A tryptophan on a helix of the target, an OmpA-like domain-containing protein from Bacteroidota, sits in the middle of the surface covered by a 118-residue nanobody. All structures and effects here come from computation, not experiment.

Target: MKKIFLFSVSAAVLFFAACKQQQIVVNPGAVVSKDGTDDGLKNVKSEFEDASRTDEGIKFTLSSDVLFPTNSSYLTDKAKVELTKLAKLMKDDKSKKIRVDGHTDATGEEGYNVWLSDKRAASVKKYLEEAGVSGGRISTKGFGPSKPVADNKTADGRQKNRRVEVTILK

Starting binder, numbered sequentially rather than by an antibody scheme: QVQLQESGGGLVQPGGSLRLSCAASGSISSGYVMGWYRQVPGKERELVATIEDDGDTDFADSARGRFTISRGNAKNTVYLQMNNLKPEDTAVYYCWSFNIKNRSYSTWGQGTQVTVSS

Computed backbone of the complex, before any changes:
């Protein structure tokens, strides 16, 4: 009887199939929680430190004083740096939608403040679209002074109220 | 002072259309934004659509793609064309104007009822 060398090549095929089936990096830097869900919060916090989980998704805040000149909806150069970071996050995970909510403090005329905050949210959306985020993924609304997060009677409180809230939706 | 008069409200079936008109009395020069807010009883007014004197328009997400806003030839009249109306569009619609350069008080119309019901 002649020697038959049977080398299994099937192990090499299994290695390639296992490697291909283990496309581990669907969301680079994503943290899988104990329950096995990918929340993405760590990745968002790497760019926006104040990011936190809410019932609607991951929320963070940008100061309107940083994003816009006084009484303007035009984006500053600093705003464009911040929004380019957000655009990258959204392009890295195309399954997510965002909501952009504009807010003011309670000084000045309410109808104007609602209009200004809406224009500001729209400017954010326009920049994200120009940076390659599909407009269908971005919703906007201006609230003017109706949703304060701090005391409008203090300068510090008014500064906190002058904000854009971004929610990366579940 | 500028005064605003709305017209064109009414009852319409879902999927129907209405055209609201807002006529301004007095002089509306450059630097004005005009537009429409709406209010459901017990809720705050919400912005629907605006148009600036240079023709720049903006829309709430709920209105975008269904509503259009325009100014008349003399620029003293603003129109809101509302298409594909839904029950959630039921509200009192207010014409609004504001001088952006002077940032004076808002001027509001008296409101016109829009009801979308089957």
């Amino acid at each position: 009887m002649k020697k038959i060398f049977l080398f299994s090549v099937s192990a090499a095929v299994l290695f390639f199939a296992a490697c291909k089936q283990q496309q581990i990096v669907v969301n680079p830097g994503a943290v899988v929680s104990k329950d096995g869900t990918d929340d993405g919060l760590k990745n968002v916090k790497s760019e926006f430190e104040d990011a936190s989980r809410t019932d609607e998704g991951i929320k963070f805040t940008l100061s309107s004083d940083v994003l816009f000149p006084t009484n303007s909806s035009y984006l500053t150069d600093k705003a464009k740096v911040e929004l380019t970071k957000l655009a990258k996050l959204m392009k890295d995970d195309k399954s997510k939608k965002i909501r952009v909510d504009g807010h003011t403090d309670a000084t000045g005329e309410e109808g104007y403040n609602v209009w200004l905050s809406d224009k500001r949210a729209a400017s954010v959306k326009k920049y994200l679209e120009e940076a390659g985020v599909s407009g269908g993924r971005i919703s906007t609304k201006g609230f003017g002074p109706s949703k304060p997060v701090a005391d409008n009677k203090t300068a510090d409180g008014r500064q906190k109220n002058r904000r854009v809230e971004v929610t990366i939706l579940k | 002072q500028v005064q605003l008069q709305e017209s064109g409200g009414g009852l319409v079936q879902p999927g129907g259309s209405l055209r609201l008109s807002c006529a301004a009395s007095g002089s509306i020069s450059s630097g004005y934004v005009m537009g429409w807010y709406r209010q459901v009883p017990g809720k705050e007014r919400e912005l629907v659509a605006t148009i600036e004197d240079d023709g720049d328009t903006d829309f709430a997400d709920s209105a975008r793609g269904r509503f259009t806003i325009s100014r008349g030839n003399a620029k003293n009249t603003v129109y809101l064309q509302m298409n594909n109306l839904k029950p959630e569009d039921t509200a009192v619609y207010y014409c609004w104007s504001f001088n952006i350069k002077n940032r004076s008080y808002s001027t509001w119309g008296q409101g016109t009822q829009v009801t979308v019901s089957s």

The binder surrounds target Trp115 with residues from its CDR loops and framework. Along the same target helix, Gly111 and Tyr112 lie to one side, Asp118 and Lys119 to the other. The starting binder serves as the first lead.

S106H replaces a CDR3 serine that hydrogen-bonds to target Glu109. The predicted effect on binding is strongly detrimental, and the swap is dropped. The model cannot place this binder reliably, so there are no new contacts to explain the loss.

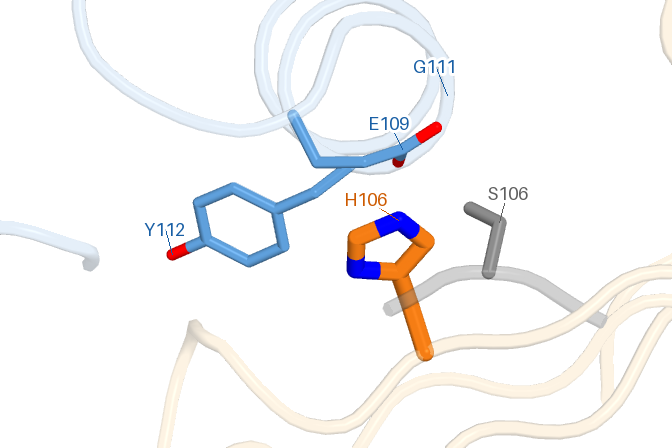
S106H near target Glu109, Gly111 and Tyr112, with the old side chain gray, the new one orange and target residues blue. Throughout, dashed lines are the polar contacts of just the one model drawn; the discussion ignores those that don't recur across predictions.

T50F/W96Y changes CDR2 Thr50, which touches and hydrogen-bonds to target Trp115, and CDR3 Trp96, which rests on target Gly111 and Trp115. Should the pair be adopted, the target is expected to be held more weakly, so the lead stands. Phe50 meets target Trp115 and Lys119 but cannot form the hydrogen bond, while Tyr96 keeps only Gly111. Either loss could be responsible.

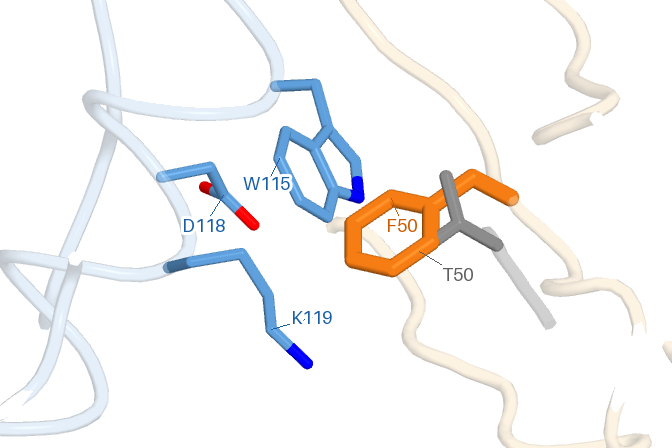
T50F beside target Trp115, Asp118 and Lys119.

F59L alters a CDR2 phenylalanine that grazes target Asp118. Against the target, this variant is predicted to perform on par with the current lead, and it is not kept. Leu59 makes no lasting contact, suggesting a peripheral position.

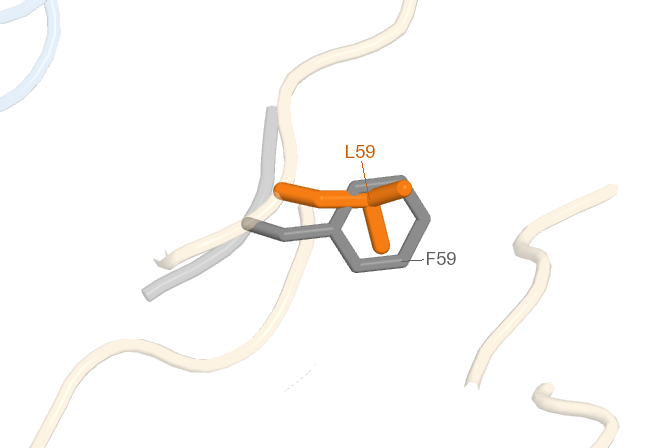
F59L, with no target residue near enough to draw.

R103A/S104Y changes CDR3, where Arg103 lies against target Asn71 and Tyr112 and Ser104 brushes target Glu109. The computed effect is detrimental, and both swaps are set aside. Ala103 keeps Tyr112 but loses Asn71, and Tyr104 reaches target Gly108. Binder Thr50 also loses its hydrogen bond to target Trp115, so the cost may extend beyond the loop.

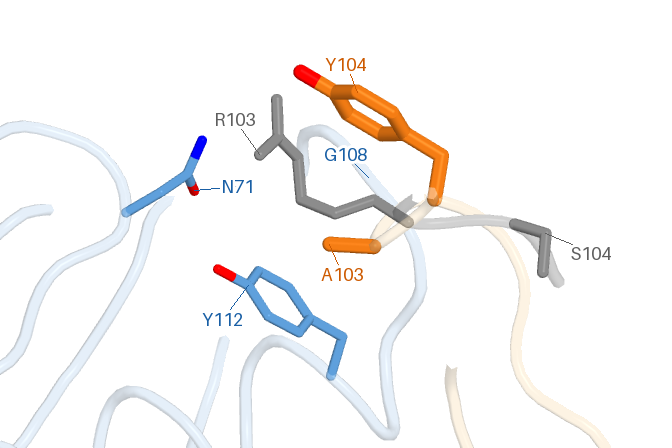
R103A/S104Y with target Asn71, Gly108 and Tyr112.

V33I/T50S edits CDR1 Val33, which leans on target Trp115, and CDR2 Thr50, which both touches and hydrogen-bonds to that ring. With these swaps adopted, the target is predicted to be held more tightly, and this design becomes the current lead. Ile33 spans target Tyr112 and Trp115, Ser50 keeps the hydrogen bond, and binder Trp96 gains contact with Tyr112. The extra carbon at 33 plausibly fills space between the aromatic rings, though neither swap is tested alone.

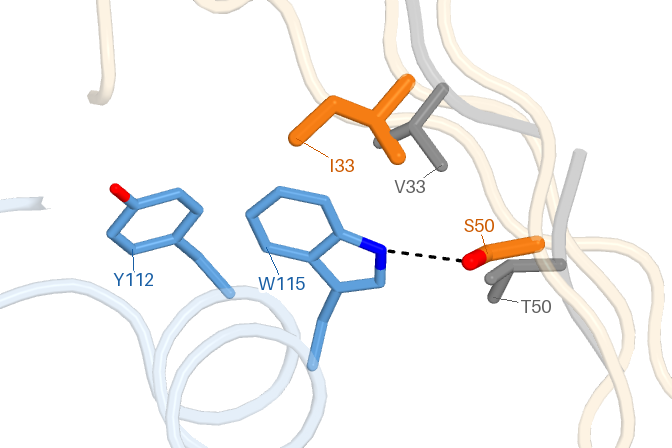
V33I/T50S beside target Tyr112 and Trp115.

I33A shortens the CDR1 side chain now touching target Tyr112 and Trp115. In the model, the variant performs far worse than the current lead, so Ile33 stays. Ala33 reaches only Trp115, and binder Trp96 also loses Tyr112. This single swap suggests that nonpolar bulk at 33 supports the packing around both rings.

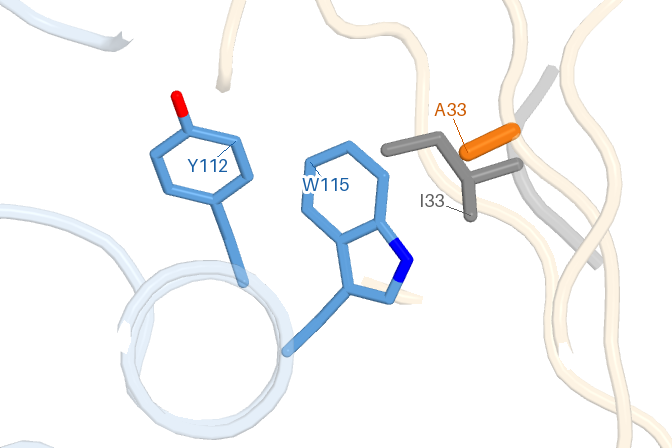
I33A beside target Tyr112 and Trp115.

S104E/S106P replaces CDR3 Ser104, at the fringe of target Glu109, and Ser106, which hydrogen-bonds to that glutamate through backbone and side chain. The predicted effect is severely detrimental, and the pair is dropped. No dependable arrangement of the complex emerges. Proline lacks both a hydroxyl and a backbone NH, and Glu104 might repel Glu109, but these explanations remain conjecture.

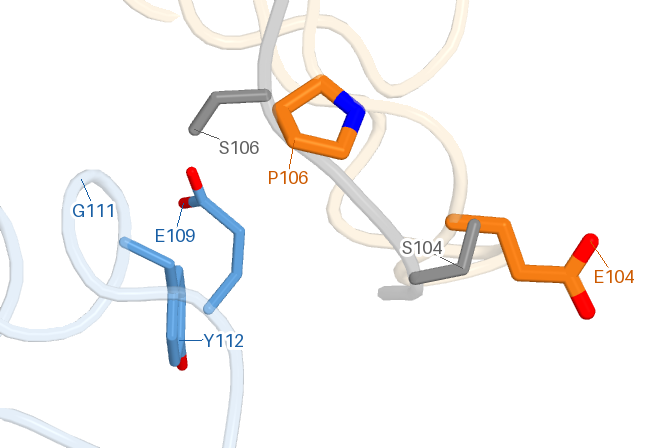
S104E/S106P near target Glu109, Gly111 and Tyr112.

S106E puts a longer, acidic side chain in place of the same serine hydrogen-bonded to target Glu109. Should it be adopted, a tighter hold on the target is expected, so it joins the lead. Glu106 lies along Glu109 and hydrogen-bonds to the backbone of target Gly111 and Tyr112, while binder Trp108 gains contact with Gly111. The first turn of a helix exposes backbone NH groups that suit a carboxylate, and capping them probably outweighs the nearby like charge.

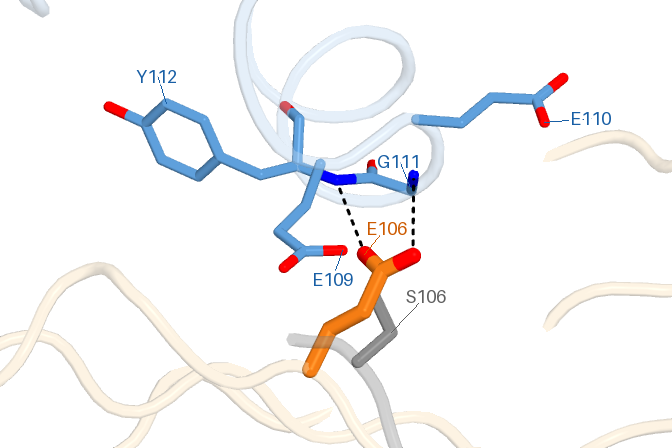
S106E with target Glu109, Glu110, Gly111 and Tyr112.

D56S replaces a CDR2 aspartate salt-bridged to target Lys119. The variant is computed to perform about as well as the current lead, which is retained. Ser56 has no stable partner on the target. The bridge appears dispensable, perhaps because binder Glu52 also pairs with that lysine.

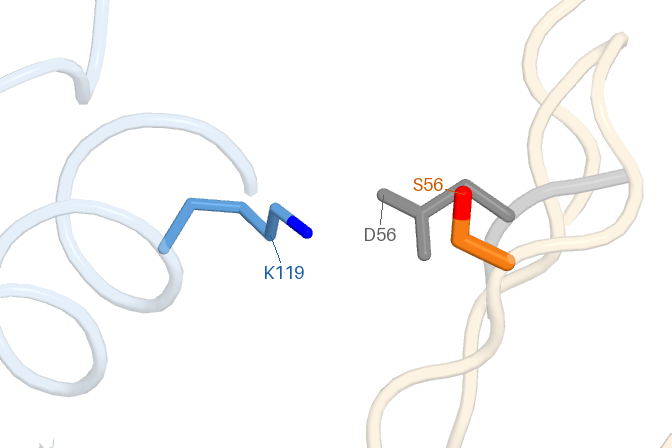
D56S next to target Lys119.

E52H changes that CDR2 glutamate, which touches target Trp115 as well as pairing with Lys119. The modelled effect on binding is detrimental, and Glu52 stays. His52 keeps the tryptophan contact but loses the salt bridge. Binder Asp58 picks up Lys119 instead, apparently without making up the difference, so where the charge sits seems to matter.

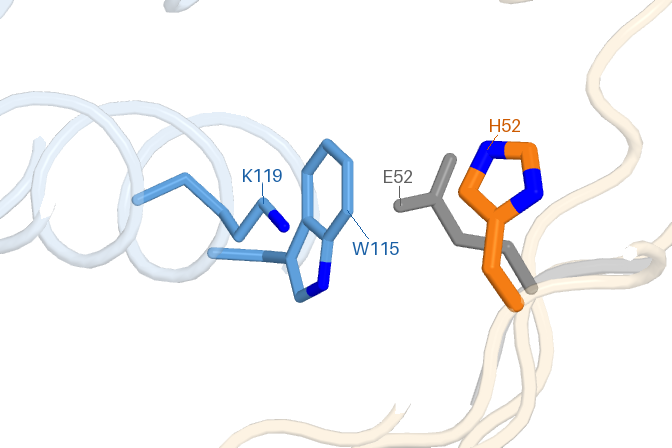
E52H with target Trp115 and Lys119.

I33K/F98Y alters CDR1 Ile33, seated on target Tyr112 and Trp115, and CDR3 Phe98, seated on target Glu109 and Tyr112. Were both adopted, the predicted hold on the target would be much weaker, so neither is kept. The complex cannot be modelled with confidence. Burying a lysine's charge among aromatic rings is a plausible cause, but the added hydroxyl at 98 cannot be excluded.

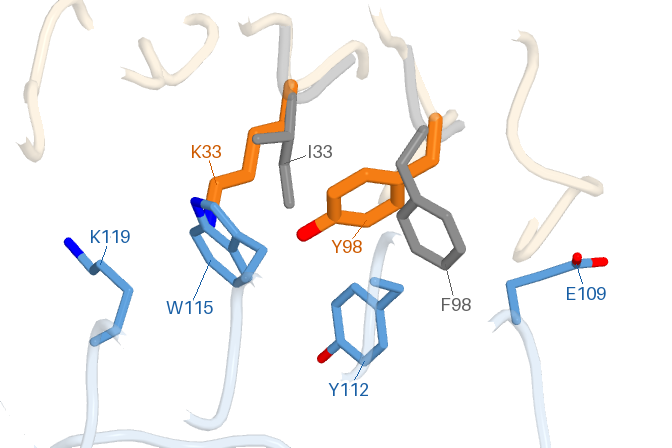
I33K/F98Y laid onto the earlier design's pose, with target Glu109, Tyr112, Trp115 and Lys119.

S104T adds a methyl group to the CDR3 serine that skims target Glu109. Predicted performance is level with the current lead, and Ser104 remains. Thr104 makes the same marginal contact, so the methyl probably finds little to touch.

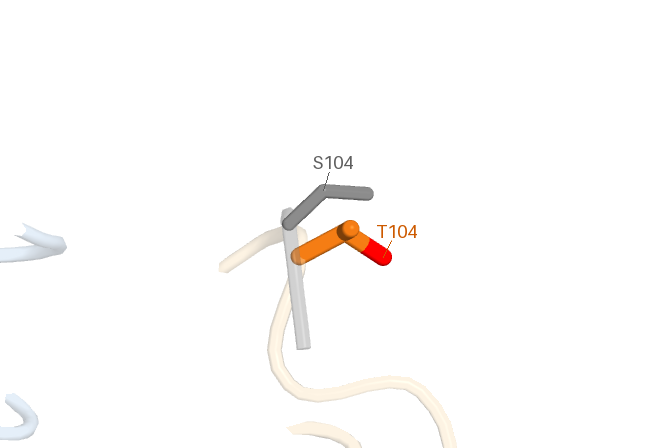
S104T, with no target residue close enough to show.

S50F/D56I changes CDR2 at the hydrogen bond to target Trp115 and at a salt bridge to target Lys119. The computed effect is unfavorable, and the lead is unchanged. Phe50 presses against Trp115 and Lys119, Ile56 makes no steady contact, and binder Phe98 loses target Glu109. Since D56S is neutral and both designs with Phe50 fall behind, the phenylalanine is the likelier cause, though it is never isolated.

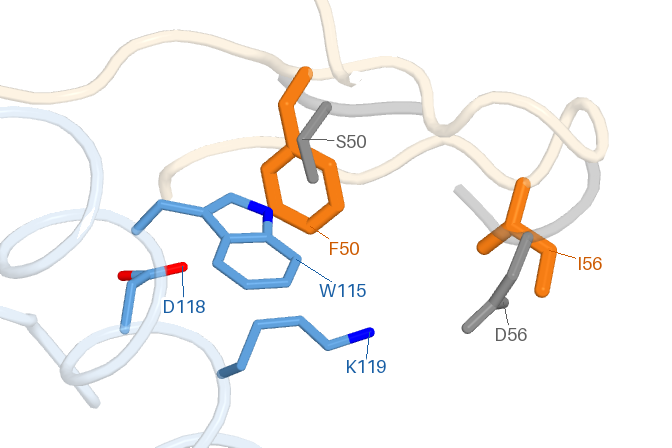
S50F/D56I near target Trp115, Asp118 and Lys119.

F98P replaces the CDR3 ring lying across target Glu109 and Tyr112. Should it be adopted, the model expects a weaker hold, so Phe98 is retained. Pro98 touches only Tyr112, and binder Glu44 loses a hydrogen bond to target Ser146 while approaching the like-charged target Glu110. Reduced coverage and a constrained backbone may both contribute.

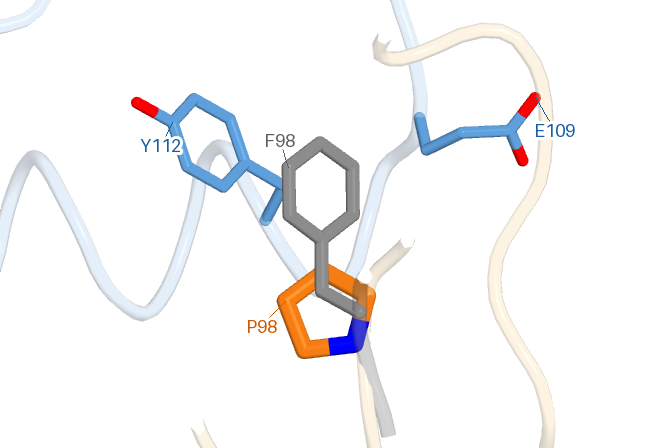
F98P beside target Glu109 and Tyr112.

D58L changes a CDR2 aspartate that touches target Lys119 and sits near target Asp118. Against the target, this variant is predicted to outperform the current lead, and it takes over. Leu58 nestles against both residues, and framework Tyr37 of the binder gains a hydrogen bond to the backbone of target Trp115. The swap likely trades repulsion between acids for close packing.

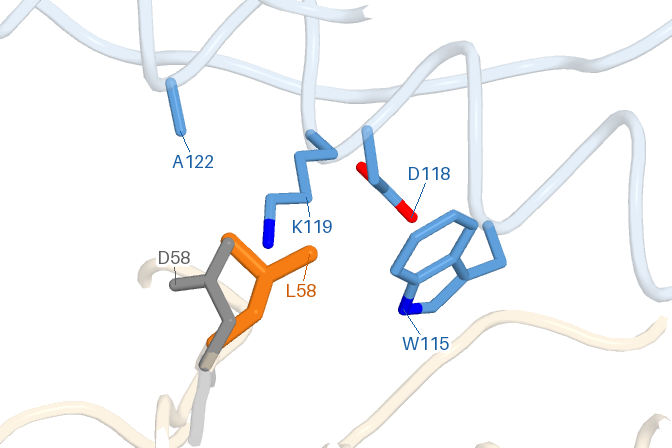
D58L with target Trp115, Asp118, Lys119 and Ala122.

S50L/E106R replaces CDR2 Ser50, hydrogen-bonded to target Trp115, and CDR3 Glu106, which caps the target helix beside Glu109. The predicted effect is strongly detrimental, and the design is discarded. Arg106 forms a salt bridge with Glu109 but gives up the cap, and Leu50 touches target Gly111 instead of Trp115. The binder shifts, and its Tyr37 loses contacts along the helix. The new charge pair apparently cannot offset these losses, although the blame cannot be divided between the swaps.

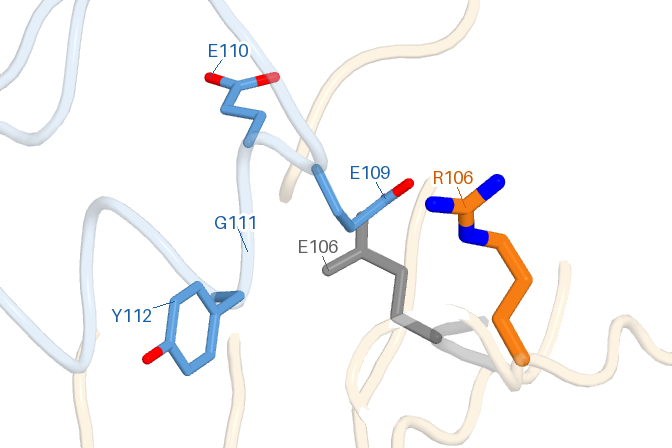
E106R with target Glu109, Glu110, Gly111 and Tyr112.

The best design overall is V33I/T50S/D58L/S106E, which has a confidently modelled interface and is predicted to bind far better than the start.

Final binder: QVQLQESGGGLVQPGGSLRLSCAASGSISSGYIMGWYRQVPGKERELVASIEDDGDTLFADSARGRFTISRGNAKNTVYLQMNNLKPEDTAVYYCWSFNIKNRSYETWGQGTQVTVSS

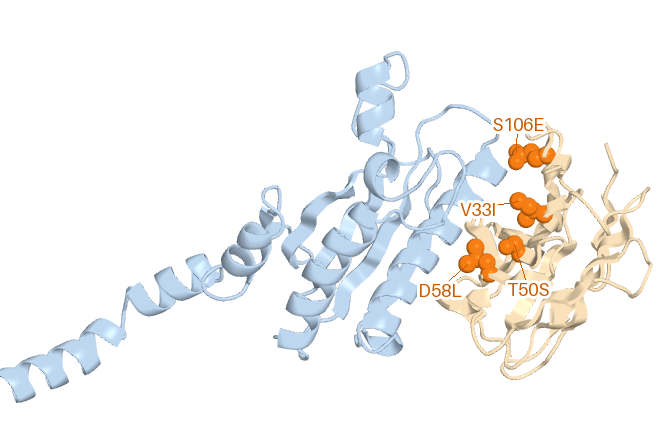
The whole final complex, with the target pale blue, the binder pale orange and side chains that differ from the start as orange spheres.

The predictions favor a binder that covers target Tyr112 and Trp115 with nonpolar side chains, here Ile33, Trp96 and Phe98, and offers Trp115 a small hydroxyl-bearing residue at 50. They favor glutamate at 106 to cap the target helix, glutamate at 52 to pair with target Lys119, and an uncharged leucine at 58 beside target Asp118. The binder's framework residues Tyr37, Glu46, Leu47 and Asp61 add contacts but are untested, while positions 56, 59 and 104 tolerate the single swaps tried.

The predictions argue against shrinking binder residue 33, putting proline at 98 or histidine at 52 or 106, and leaving an acid at 58. Bulky residues at 50, lysine at 33, and proline or arginine at 106 also look unfavorable, though that evidence comes only from paired swaps.